Nanobody substitutions against Enterococcus adenylate kinase

The target is adenylate kinase from Enterococcus, in a sequence that may cover only one domain. Its binding site is formed by helical segments and their adjoining loops.

Target sequence: MRRNTKKAKFFIALVKKYQMSPFYSFEILKEIYLYKVTDREISGLLNALKNDELLETNQKRITRSGRVQYIWKLTEKGMIEYHRLMEL

Starting nanobody (VHH): QVQLQESGGGLVQPGGSLRLSCSASGSIANLLFAGWYRQALGKQRELVANINISGSTYYIDSVKGRFTISRDNAKNMVYLQMNSLKPEDTAVYFCNAFEVIRGKGLTINRYWGQGTQVTVSS

A model of the two together, with the target as the first chain:
């Protein structure tokens, strides 16, 4: 992906924060408040990273309010892309 | 190929400290992630701490503030300083690393050490 884009900065922040650990999308909202990102913007960025095969999700949960939350994690392709971005 | 060897495990009283070392058979400068997993008797292996190539660290909640991961590229060592140890920290601790391999393209190799026992008991 192109450096210094919103998507690239978001991906780098995710990998620095969670590394190999799985995470839920609601955790990102708590941690990225300073960027003033909405639920919709985070979902768009996560799906873009999934479409690039840099993140994956194969599990979900349903909250008390009935919302679906996906469990995300870094893929092997994502590890390689993170390494490429950090080589600068 | 990188080979990993853990050391520094042992028996310690609650509240005590141990320092685990992971020796690599080659340069660790190219390790994308290096870290520690643990496996308690009858449980699945779990990530404890990780350090990435840029120096950013990750810890599970139960060890935050008590454990510190570090690396020494000159000595090809990864360390886990474990303070304020509790009985629930009793486990076999495994060093783990991910290496980016350059060939026709980039690939990831994953390495495990054989483990070192940590026992926290009165």
């Amino acid at each position: 992906m192109r450096r210094n884009t919103k998507k690239a900065k978001f991906f780098i922040a995710l990998v620095k924060k969670y590394q190999m650990s799985p995470f839920y999308s609601f955790e990102i909202l708590k941690e990225i408040y300073l960027y003033k990102v909405t639920d919709r913007e985070i979902s768009g960025l996560l799906n873009a990273l999934k479409n690039d095969e840099l993140l994956e999700t194969n599990q979900k949960r349903i909250t008390r309010s009935g919302r679906v939350q996906y469990i995300w994690k870094l893929t092997e392709k994502g590890m390689i892309e993170y390494h490429r971005l950090m080589e600068l | 190929q990188v080979q990993l060897q853990e050391s520094g495990g042992g028996l310690v009283q609650p509240g005590g400290s141990l320092r685990l070392s992971c020796s690599a058979s080659g340069s660790i400068a190219n390790l994308l992630f290096a870290g520690w997993y643990r496996q308690a008797l009858g449980k699945q292996r779990e990530l404890v701490a990780n350090i990435n190539i840029s120096g950013s660290t990750y810890y599970i909640d139960s060890v935050k503030g008590r454990f510190t991961i570090s690396r020494d590229n000159a000595k090809n060592m990864v360390y886990l300083q474990m303070n304020s140890l509790k009985p629930e920290d009793t486990a076999v601790y495994f060093c783990n690393a991910f290496e980016v391999i350059r060939g026709k393209g980039l690939t990831i190799n994953r390495y495990w050490g054989q483990g070192t026992q940590v026992t926290v008991s009165s």

Residues are numbered sequentially along each chain, not by an antibody scheme. All structures and binding effects described here are computed predictions, and none has been measured.

One part of the target site runs from Val15 to Ser21, and another lies around the helix carrying Glu76, Met79, Ile80, Tyr82 and His83. Among the starting binder's loops, CDR2 mainly faces the first part, CDR3 mainly faces the second, and CDR1 bridges them. Each trial modifies the parent sequence, meaning the best design so far.

1. Against the parent sequence, the variant with Phe33 to Tyr and Ile108 to Leu loses heavily on predicted affinity. In the parent, Phe33 of CDR1 sits among target Val15, Gln19, Met20, Leu74 and Met79, while Ile108 of CDR3 rests on target Glu76, Met79 and Ile80. The variant cannot be placed reliably, so its contacts are unknown. Burying a hydroxyl in a largely nonpolar pocket may be costly, but the altered branching at 108 could also matter.

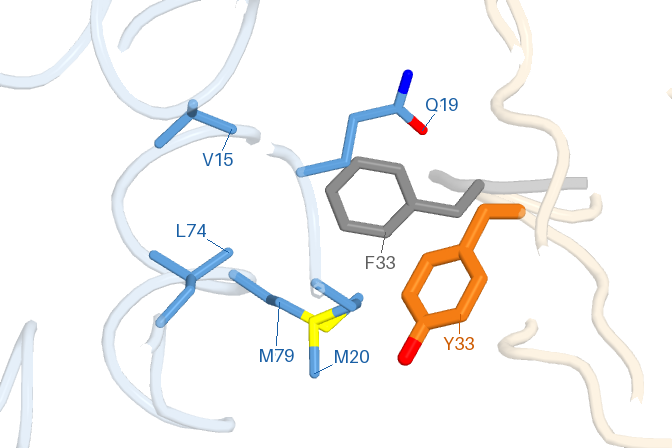
Binder Phe33 to Tyr, with the old side chain gray, the new one orange, and target Val15, Gln19, Met20, Leu74 and Met79 blue. These views use one predicted model apiece and draw its polar contacts as dashes; the text follows the consensus of the predictions, so the two can differ.

2. The Ile108 to Val variant is set against the parent sequence, and its predicted binding is far inferior. Valine keeps the branching of isoleucine but offers one carbon less to target Glu76, Met79 and Ile80. No dependable complex emerges, which suggests that in this background CDR3 needs that bulk against the helix.

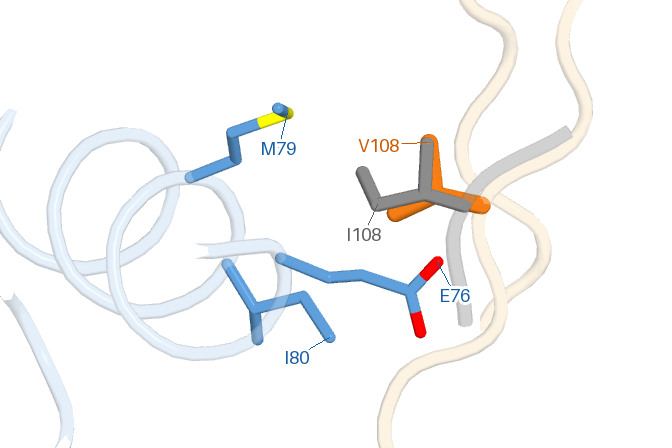
Binder Ile108 to Val, overlaid on the parent's pose beside target Glu76, Met79 and Ile80.

3. The substitutions are Arg102 to Leu, Thr107 to Phe and Ile108 to Ala. Predicted affinity for the target: greatly worsened. These CDR3 changes remove the charge that pairs with target Glu87, put a ring where threonine only grazes target Ile80, and strip away most of the packing side chain at 108. Any of them could contribute, and the variant has no clear binding position.

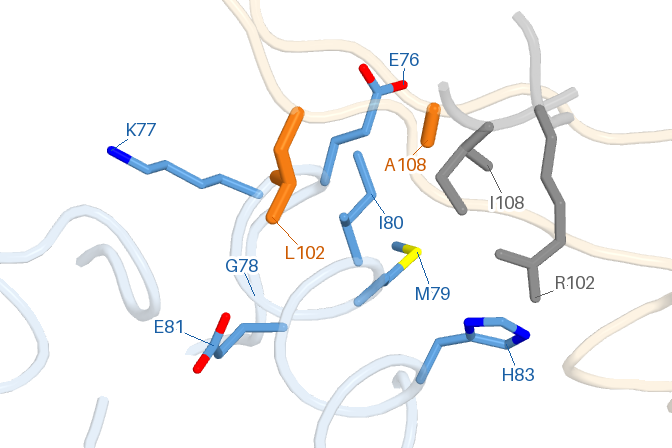
Binder Ile108 to Ala and Arg102 to Leu on the parent's pose, with target residues including Glu76, Met79, Ile80 and His83.

4. Against the parent sequence, the Ile51 to Asn variant loses by a wide margin on computed affinity. Ile51 of CDR2 only brushes target Gln19, and the variant's placement is uncertain, so contacts do not explain the loss. This position usually faces the nanobody core, where a polar amide might unsettle the loop.

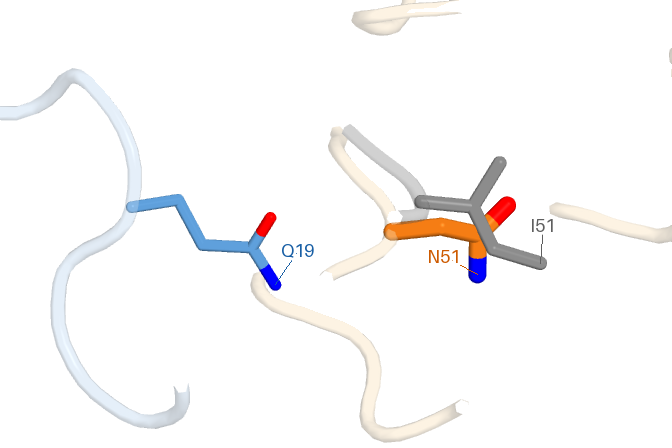
Binder Ile51 to Asn, overlaid on the parent's pose near target Gln19.

5. The variant with Ile53 to Val, Ser56 to Trp and Arg102 to Asp is compared with the parent sequence, and its modelled binding is far inferior. In the parent's CDR2, Ile53 skims target His83 and Met86, while Ser56 lies against target Lys16 and forms a backbone hydrogen bond to Gln19. The variant yields no trustworthy arrangement. Tryptophan may crowd the serine's space, and aspartate may repel target Glu87, the arginine's salt-bridge partner.

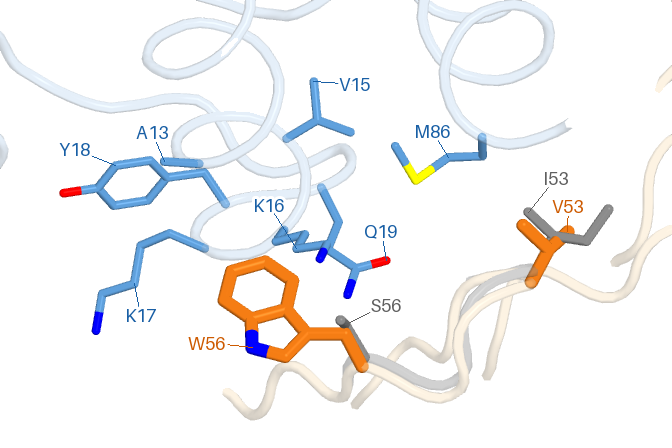
Binder Ser56 to Trp and Ile53 to Val on the parent's pose, with target residues including Lys16, Gln19 and Met86.

6. The substitution is Asn52 to Met. Predicted affinity for the target: improved. Asn52 of CDR2 touches target Gln19 and hydrogen-bonds to Tyr82, whereas methionine lies against both. Binder Leu47 gains contact with target Ser21. Meanwhile binder Ser54 loses its hydrogen bond to target Tyr82, and binder Phe33 and Ser56 lose contact with target Val15 and Lys16, respectively. A flexible nonpolar chain against the aromatic ring appears to outweigh these losses. Met52 is carried forward.

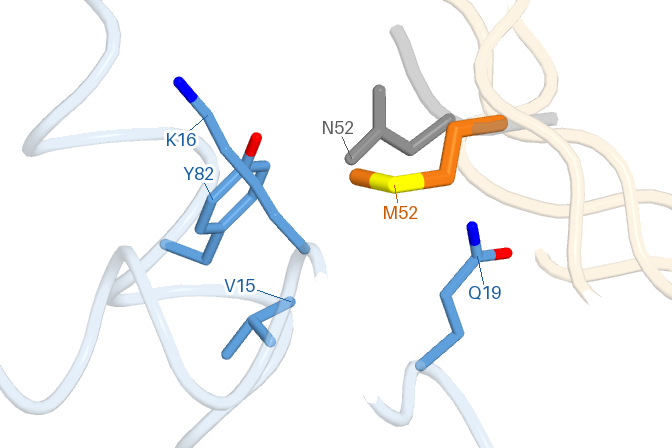
Binder Asn52 to Met among target Val15, Lys16, Gln19 and Tyr82.

7. Against the parent sequence, the variant with Met52 to Phe, Tyr58 to Asn and Val100 to Ile loses heavily on predicted affinity. In the parent, Tyr58 of CDR2 covers target Tyr18, Gln19 and Ser21 and hydrogen-bonds to that serine, while Val100 of CDR3 meets target His83. Asparagine may be too small to replace the ring, and phenylalanine too rigid for the methionine's place, but there is no reliable complex to check.

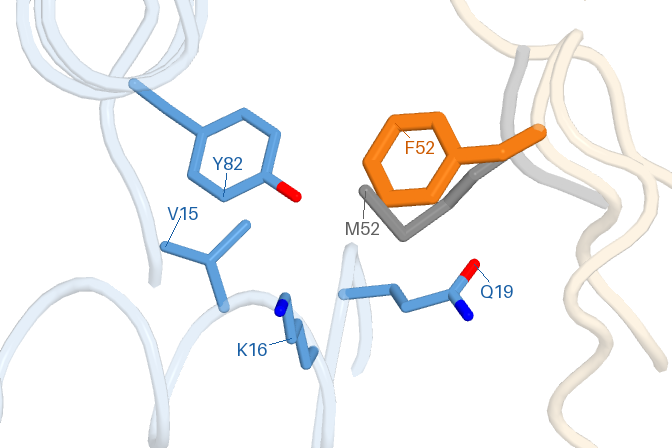
Binder Met52 to Phe, overlaid on the parent's pose among target Val15, Lys16, Gln19 and Tyr82.

8. The variant with Leu32 to Met, Phe33 to Leu and Thr57 to Ala is set against the parent sequence, and its computed binding is far inferior. The parent's Leu32 leans on target Met79 and Tyr82, its Phe33 fills the space by target Gln19, Met20, Leu74 and Met79, and its Thr57 hardly reaches the target. The new contacts are unresolved. Both CDR1 replacements remain hydrophobic, hinting that shape matters here too.

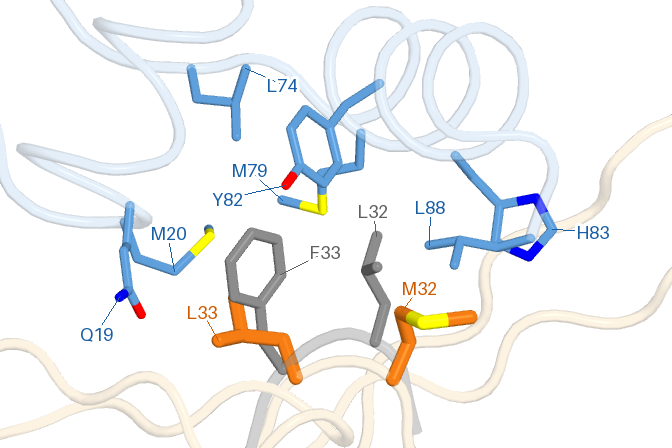
Binder Phe33 to Leu and Leu32 to Met on the parent's pose, with target residues including Met20, Leu74, Met79 and Tyr82.

9. The substitutions are Leu32 to Ile and Tyr58 to Ile. Expected affinity for the target: much worse. Both introduce branching next to the backbone, and position 58 loses its flat ring and its hydrogen bond to target Ser21. The variant has no settled placement, and a poorer fit of binder residue 32 against target Met79 and Tyr82 is also possible.

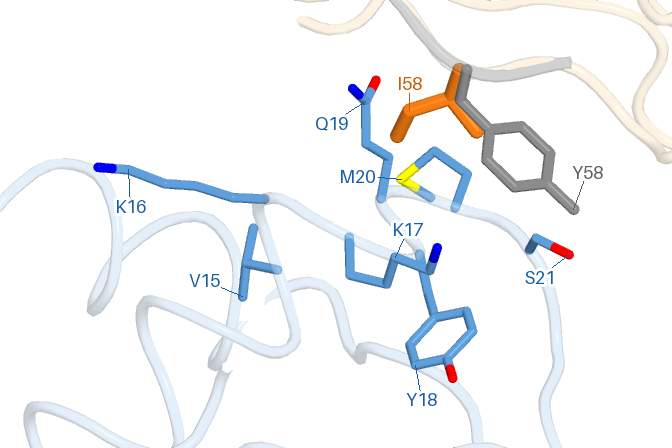
Binder Tyr58 to Ile, overlaid on the parent's pose along target Val15 through Ser21.

10. Against the parent sequence, the variant with Met52 to Leu and Tyr58 to Lys loses badly on modelled affinity. Leucine is shorter and less pliable than the methionine lying against target Gln19 and Tyr82. Lysine replaces an aromatic face with a positive charge near target Lys16 and Lys17. Poor packing and repulsion are both plausible, though the bound geometry is too uncertain to decide.

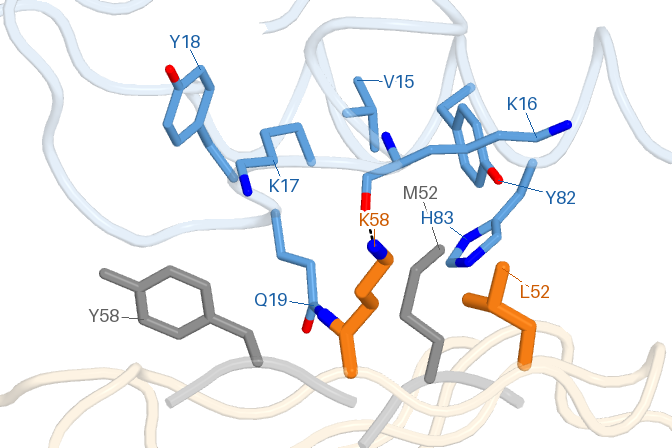
Binder Tyr58 to Lys and Met52 to Leu, with target residues including Lys16, Lys17, Gln19 and Tyr82.

11. The variant with Phe98 to Tyr, Val100 to Ile and Ile108 to Val is set against the parent sequence, and its predicted binding is superior. In CDR3, Tyr98 keeps the ring's contacts with target Met20 and Met79. Ile100 reaches beyond target His83 to Met79 and Ile80, and Val108 retains target Glu76, Met79 and Ile80. Since Val108 alone fares poorly in trial 2, its effect seems to depend on context, with Tyr98, Ile100 or the inherited Met52 perhaps compensating. All three substitutions are carried forward.

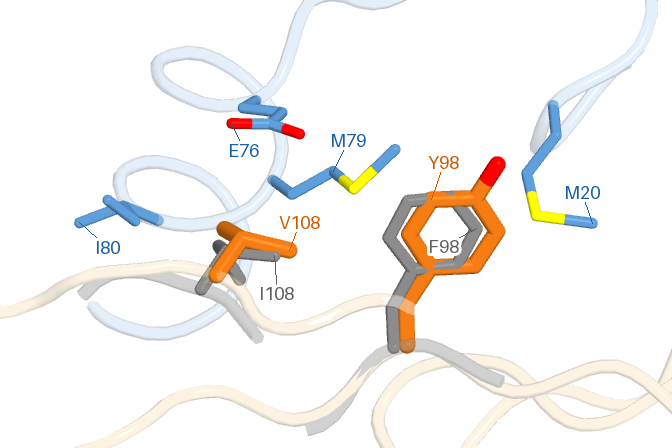
Binder Ile108 to Val and Phe98 to Tyr beside target Met20, Glu76, Met79 and Ile80.

12. The substitutions are Ile51 to Val and Ile100 to Val. Predicted affinity for the target: improved. Binder residue 51 still only grazes target Gln19, and residue 100 gives up target Met79 and Ile80 while keeping His83. These contacts do not account for the gain. Unlike asparagine, valine at 51 preserves the nonpolar character that may support CDR2. Both valines enter the parent sequence.

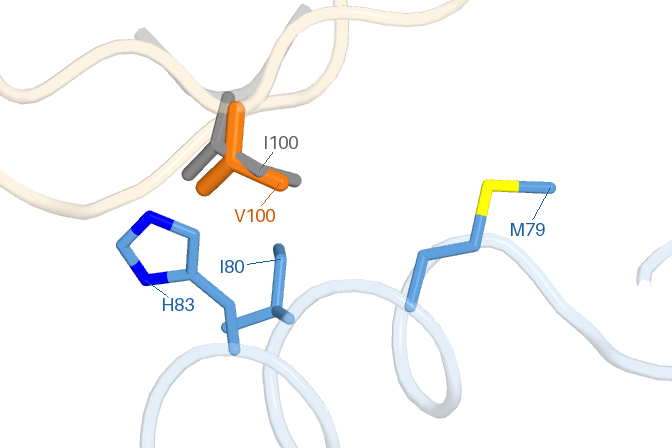
Binder Ile100 to Val beside target Met79, Ile80 and His83.

13. Against the parent sequence, the variant with Tyr58 to Ser, Val100 to Ile and Asn109 to Ala loses on computed affinity. Ser58 hydrogen-bonds to the backbone of target Lys17 and still touches Gln19, but leaves Tyr18 and Ser21. Ile100 regains target Met79 and Ile80, while neither side chain at 109 makes lasting contact. Binder Tyr37 parts from target Met20, and binder Asn50 trades its hydrogen bond to target Gln19 for simple packing. A looser hold on this target loop is the likely cost.

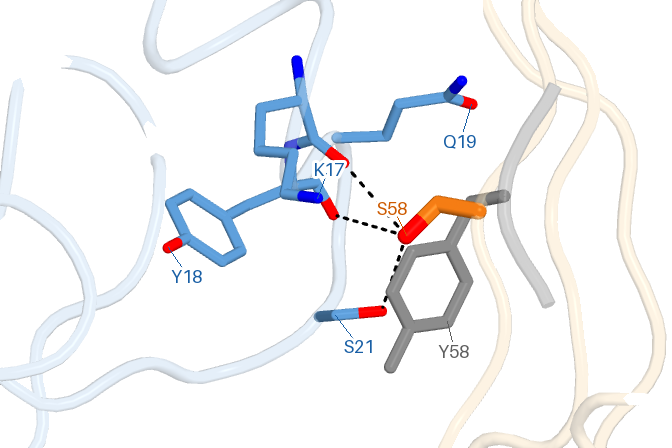
Binder Tyr58 to Ser beside target Lys17, Tyr18, Gln19 and Ser21.

14. The variant with only Tyr58 to Ser is set against the parent sequence, and its predicted binding is far inferior. In place of the tyrosine's broad contact, serine merely brushes target Gln19. Binder Tyr37 again loses target Met20, and binder Asn50 its hydrogen bond. A new salt bridge from binder Arg110 to target Glu76 does not make up the difference. This isolates the importance of Tyr58 and suggests that Ile100, Ala109 or both cushion its loss in trial 13.

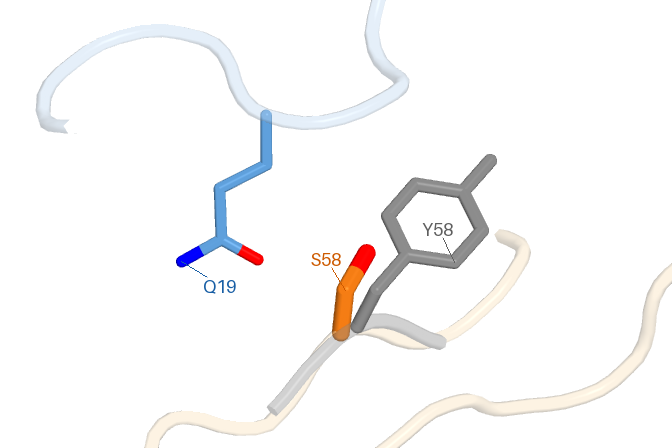
Binder Tyr58 to Ser near target Gln19, with the parent overlaid on the variant's pose.

15. The substitution is Tyr58 to Leu. Modelled affinity for the target: sharply worsened. Leucine offers neither a flat face for target Tyr18 and Gln19 nor a hydroxyl for Ser21, and no convincing complex results. Hydrophobicity alone appears insufficient at this position.

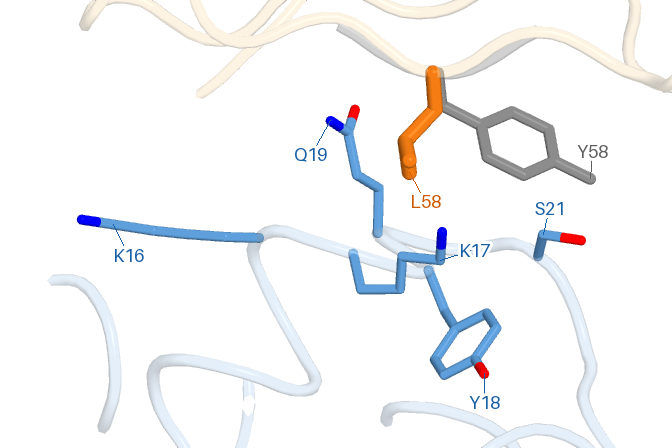
Binder Tyr58 to Leu on the parent's pose, with target residues including Tyr18, Gln19 and Ser21.

16. Against the parent sequence, the variant with Thr57 to Val and Tyr98 to Gln loses heavily on predicted affinity. The parent's Thr57 scarcely meets target Gln19, whereas its Tyr98 rests on target Met20 and Met79. Methionines pack well against aromatic rings, so the polar glutamine is the likelier cause. However, the variant cannot be positioned with confidence, and neither change is tested alone.

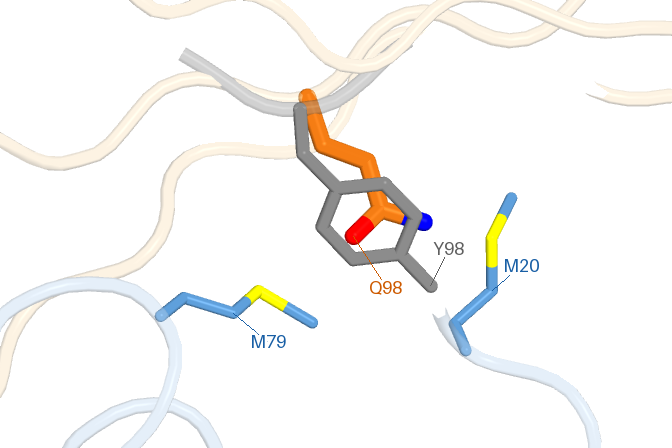
Binder Tyr98 to Gln, overlaid on the parent's pose beside target Met20 and Met79.

17. The variant with Tyr58 to Pro and Tyr98 to Arg is compared with the parent sequence, and its expected binding is far inferior. Proline removes the ring covering target Tyr18, Gln19 and Ser21 and may distort the binder's strand. Arginine brings a charge to the nonpolar target Met20 and Met79. Either could explain why no well-defined complex is found.

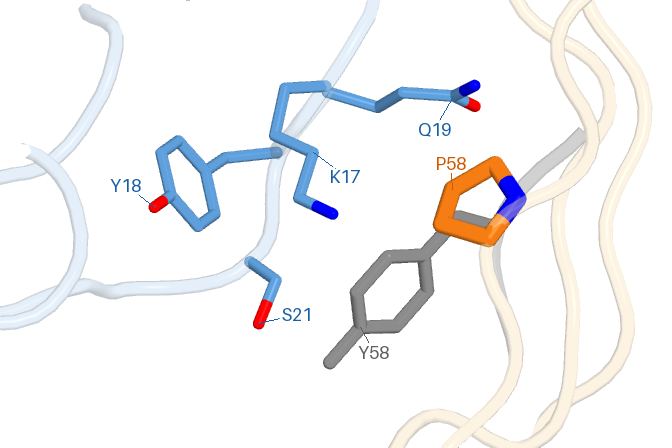
Binder Tyr58 to Pro, overlaid on the parent's pose beside target Lys17, Tyr18, Gln19 and Ser21.

18. The substitutions are Phe33 to Leu, Asn50 to Ile and Ser56 to Thr. Computed affinity for the target: greatly worsened. Each parent residue engages target Gln19: Phe33 by packing, Asn50 by a hydrogen bond and Ser56 by a backbone hydrogen bond. Leucine may underfill the pocket, and isoleucine lacks the amide, although threonine could preserve a backbone bond. The variant's own contacts remain undetermined.

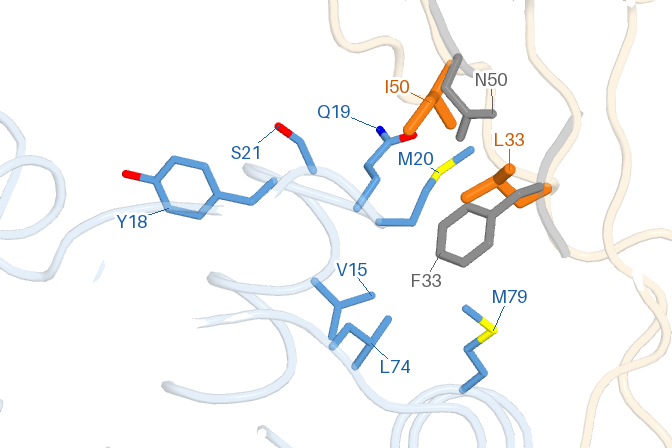
Binder Phe33 to Leu and Asn50 to Ile on the parent's pose, with target residues including Gln19, Met20, Leu74 and Met79.

19. Against the parent sequence, the Arg110 to Gln variant loses by a wide margin on predicted affinity. Arg110 of CDR3 has no persistent target contact in the parent, and the variant has no reliable placement, so contacts leave this unexplained. The arginine might support the loop's shape or attract target Glu76 from a distance.

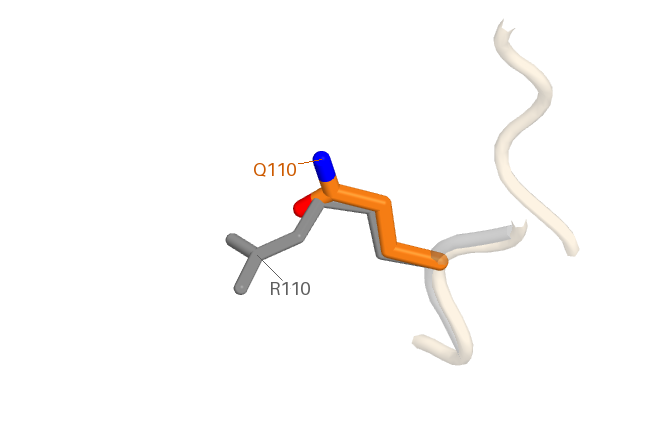
Binder Arg110 to Gln on the parent's pose, with no target residue near enough to draw.

The best design is the one from trial 12, which differs from the start by Ile51 to Val, Asn52 to Met, Phe98 to Tyr and Ile108 to Val. It is predicted to bind far better than the starting nanobody, with moderate confidence in the modelled interface.

Final sequence: QVQLQESGGGLVQPGGSLRLSCSASGSIANLLFAGWYRQALGKQRELVANVMISGSTYYIDSVKGRFTISRDNAKNMVYLQMNSLKPEDTAVYFCNAYEVIRGKGLTVNRYWGQGTQVTVSS

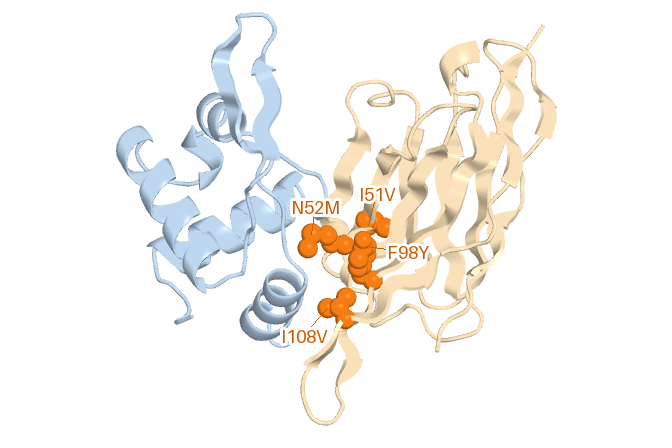
The whole final complex, with the target pale blue, the binder pale orange and side chains that differ from the start as orange spheres.

The predictions favor a binder that covers target Met20 and Met79 with aromatic rings, here Phe33 and Tyr98, and holds the target loop from Gln19 to Ser21. Binder Tyr58 has the clearest support, supplying a ring and a hydrogen bond to target Ser21, and every variant lacking it fares worse. Binder Asn50 and Ser56 add hydrogen bonds to target Gln19, while framework Tyr37 and Leu47 flank target Met20.

At binder position 52, the predictions favor flexible, nonpolar methionine, which in the final complex touches target Val15, Lys16, Gln19 and Tyr82. The target helix from Glu76 to His83 suits the binder's aliphatic Leu32, Val100, Leu106 and Val108, although the preferred sizes at 100 and 108 seem to depend on the surrounding sequence.

The predictions argue against replacing binder Tyr58 with a nonaromatic residue, putting asparagine at 51 or exchanging Arg110 for glutamine, even though the last two positions make little or no contact. They also disfavor altering Phe33 or putting glutamine or arginine at 98, though that evidence comes only from combined substitutions.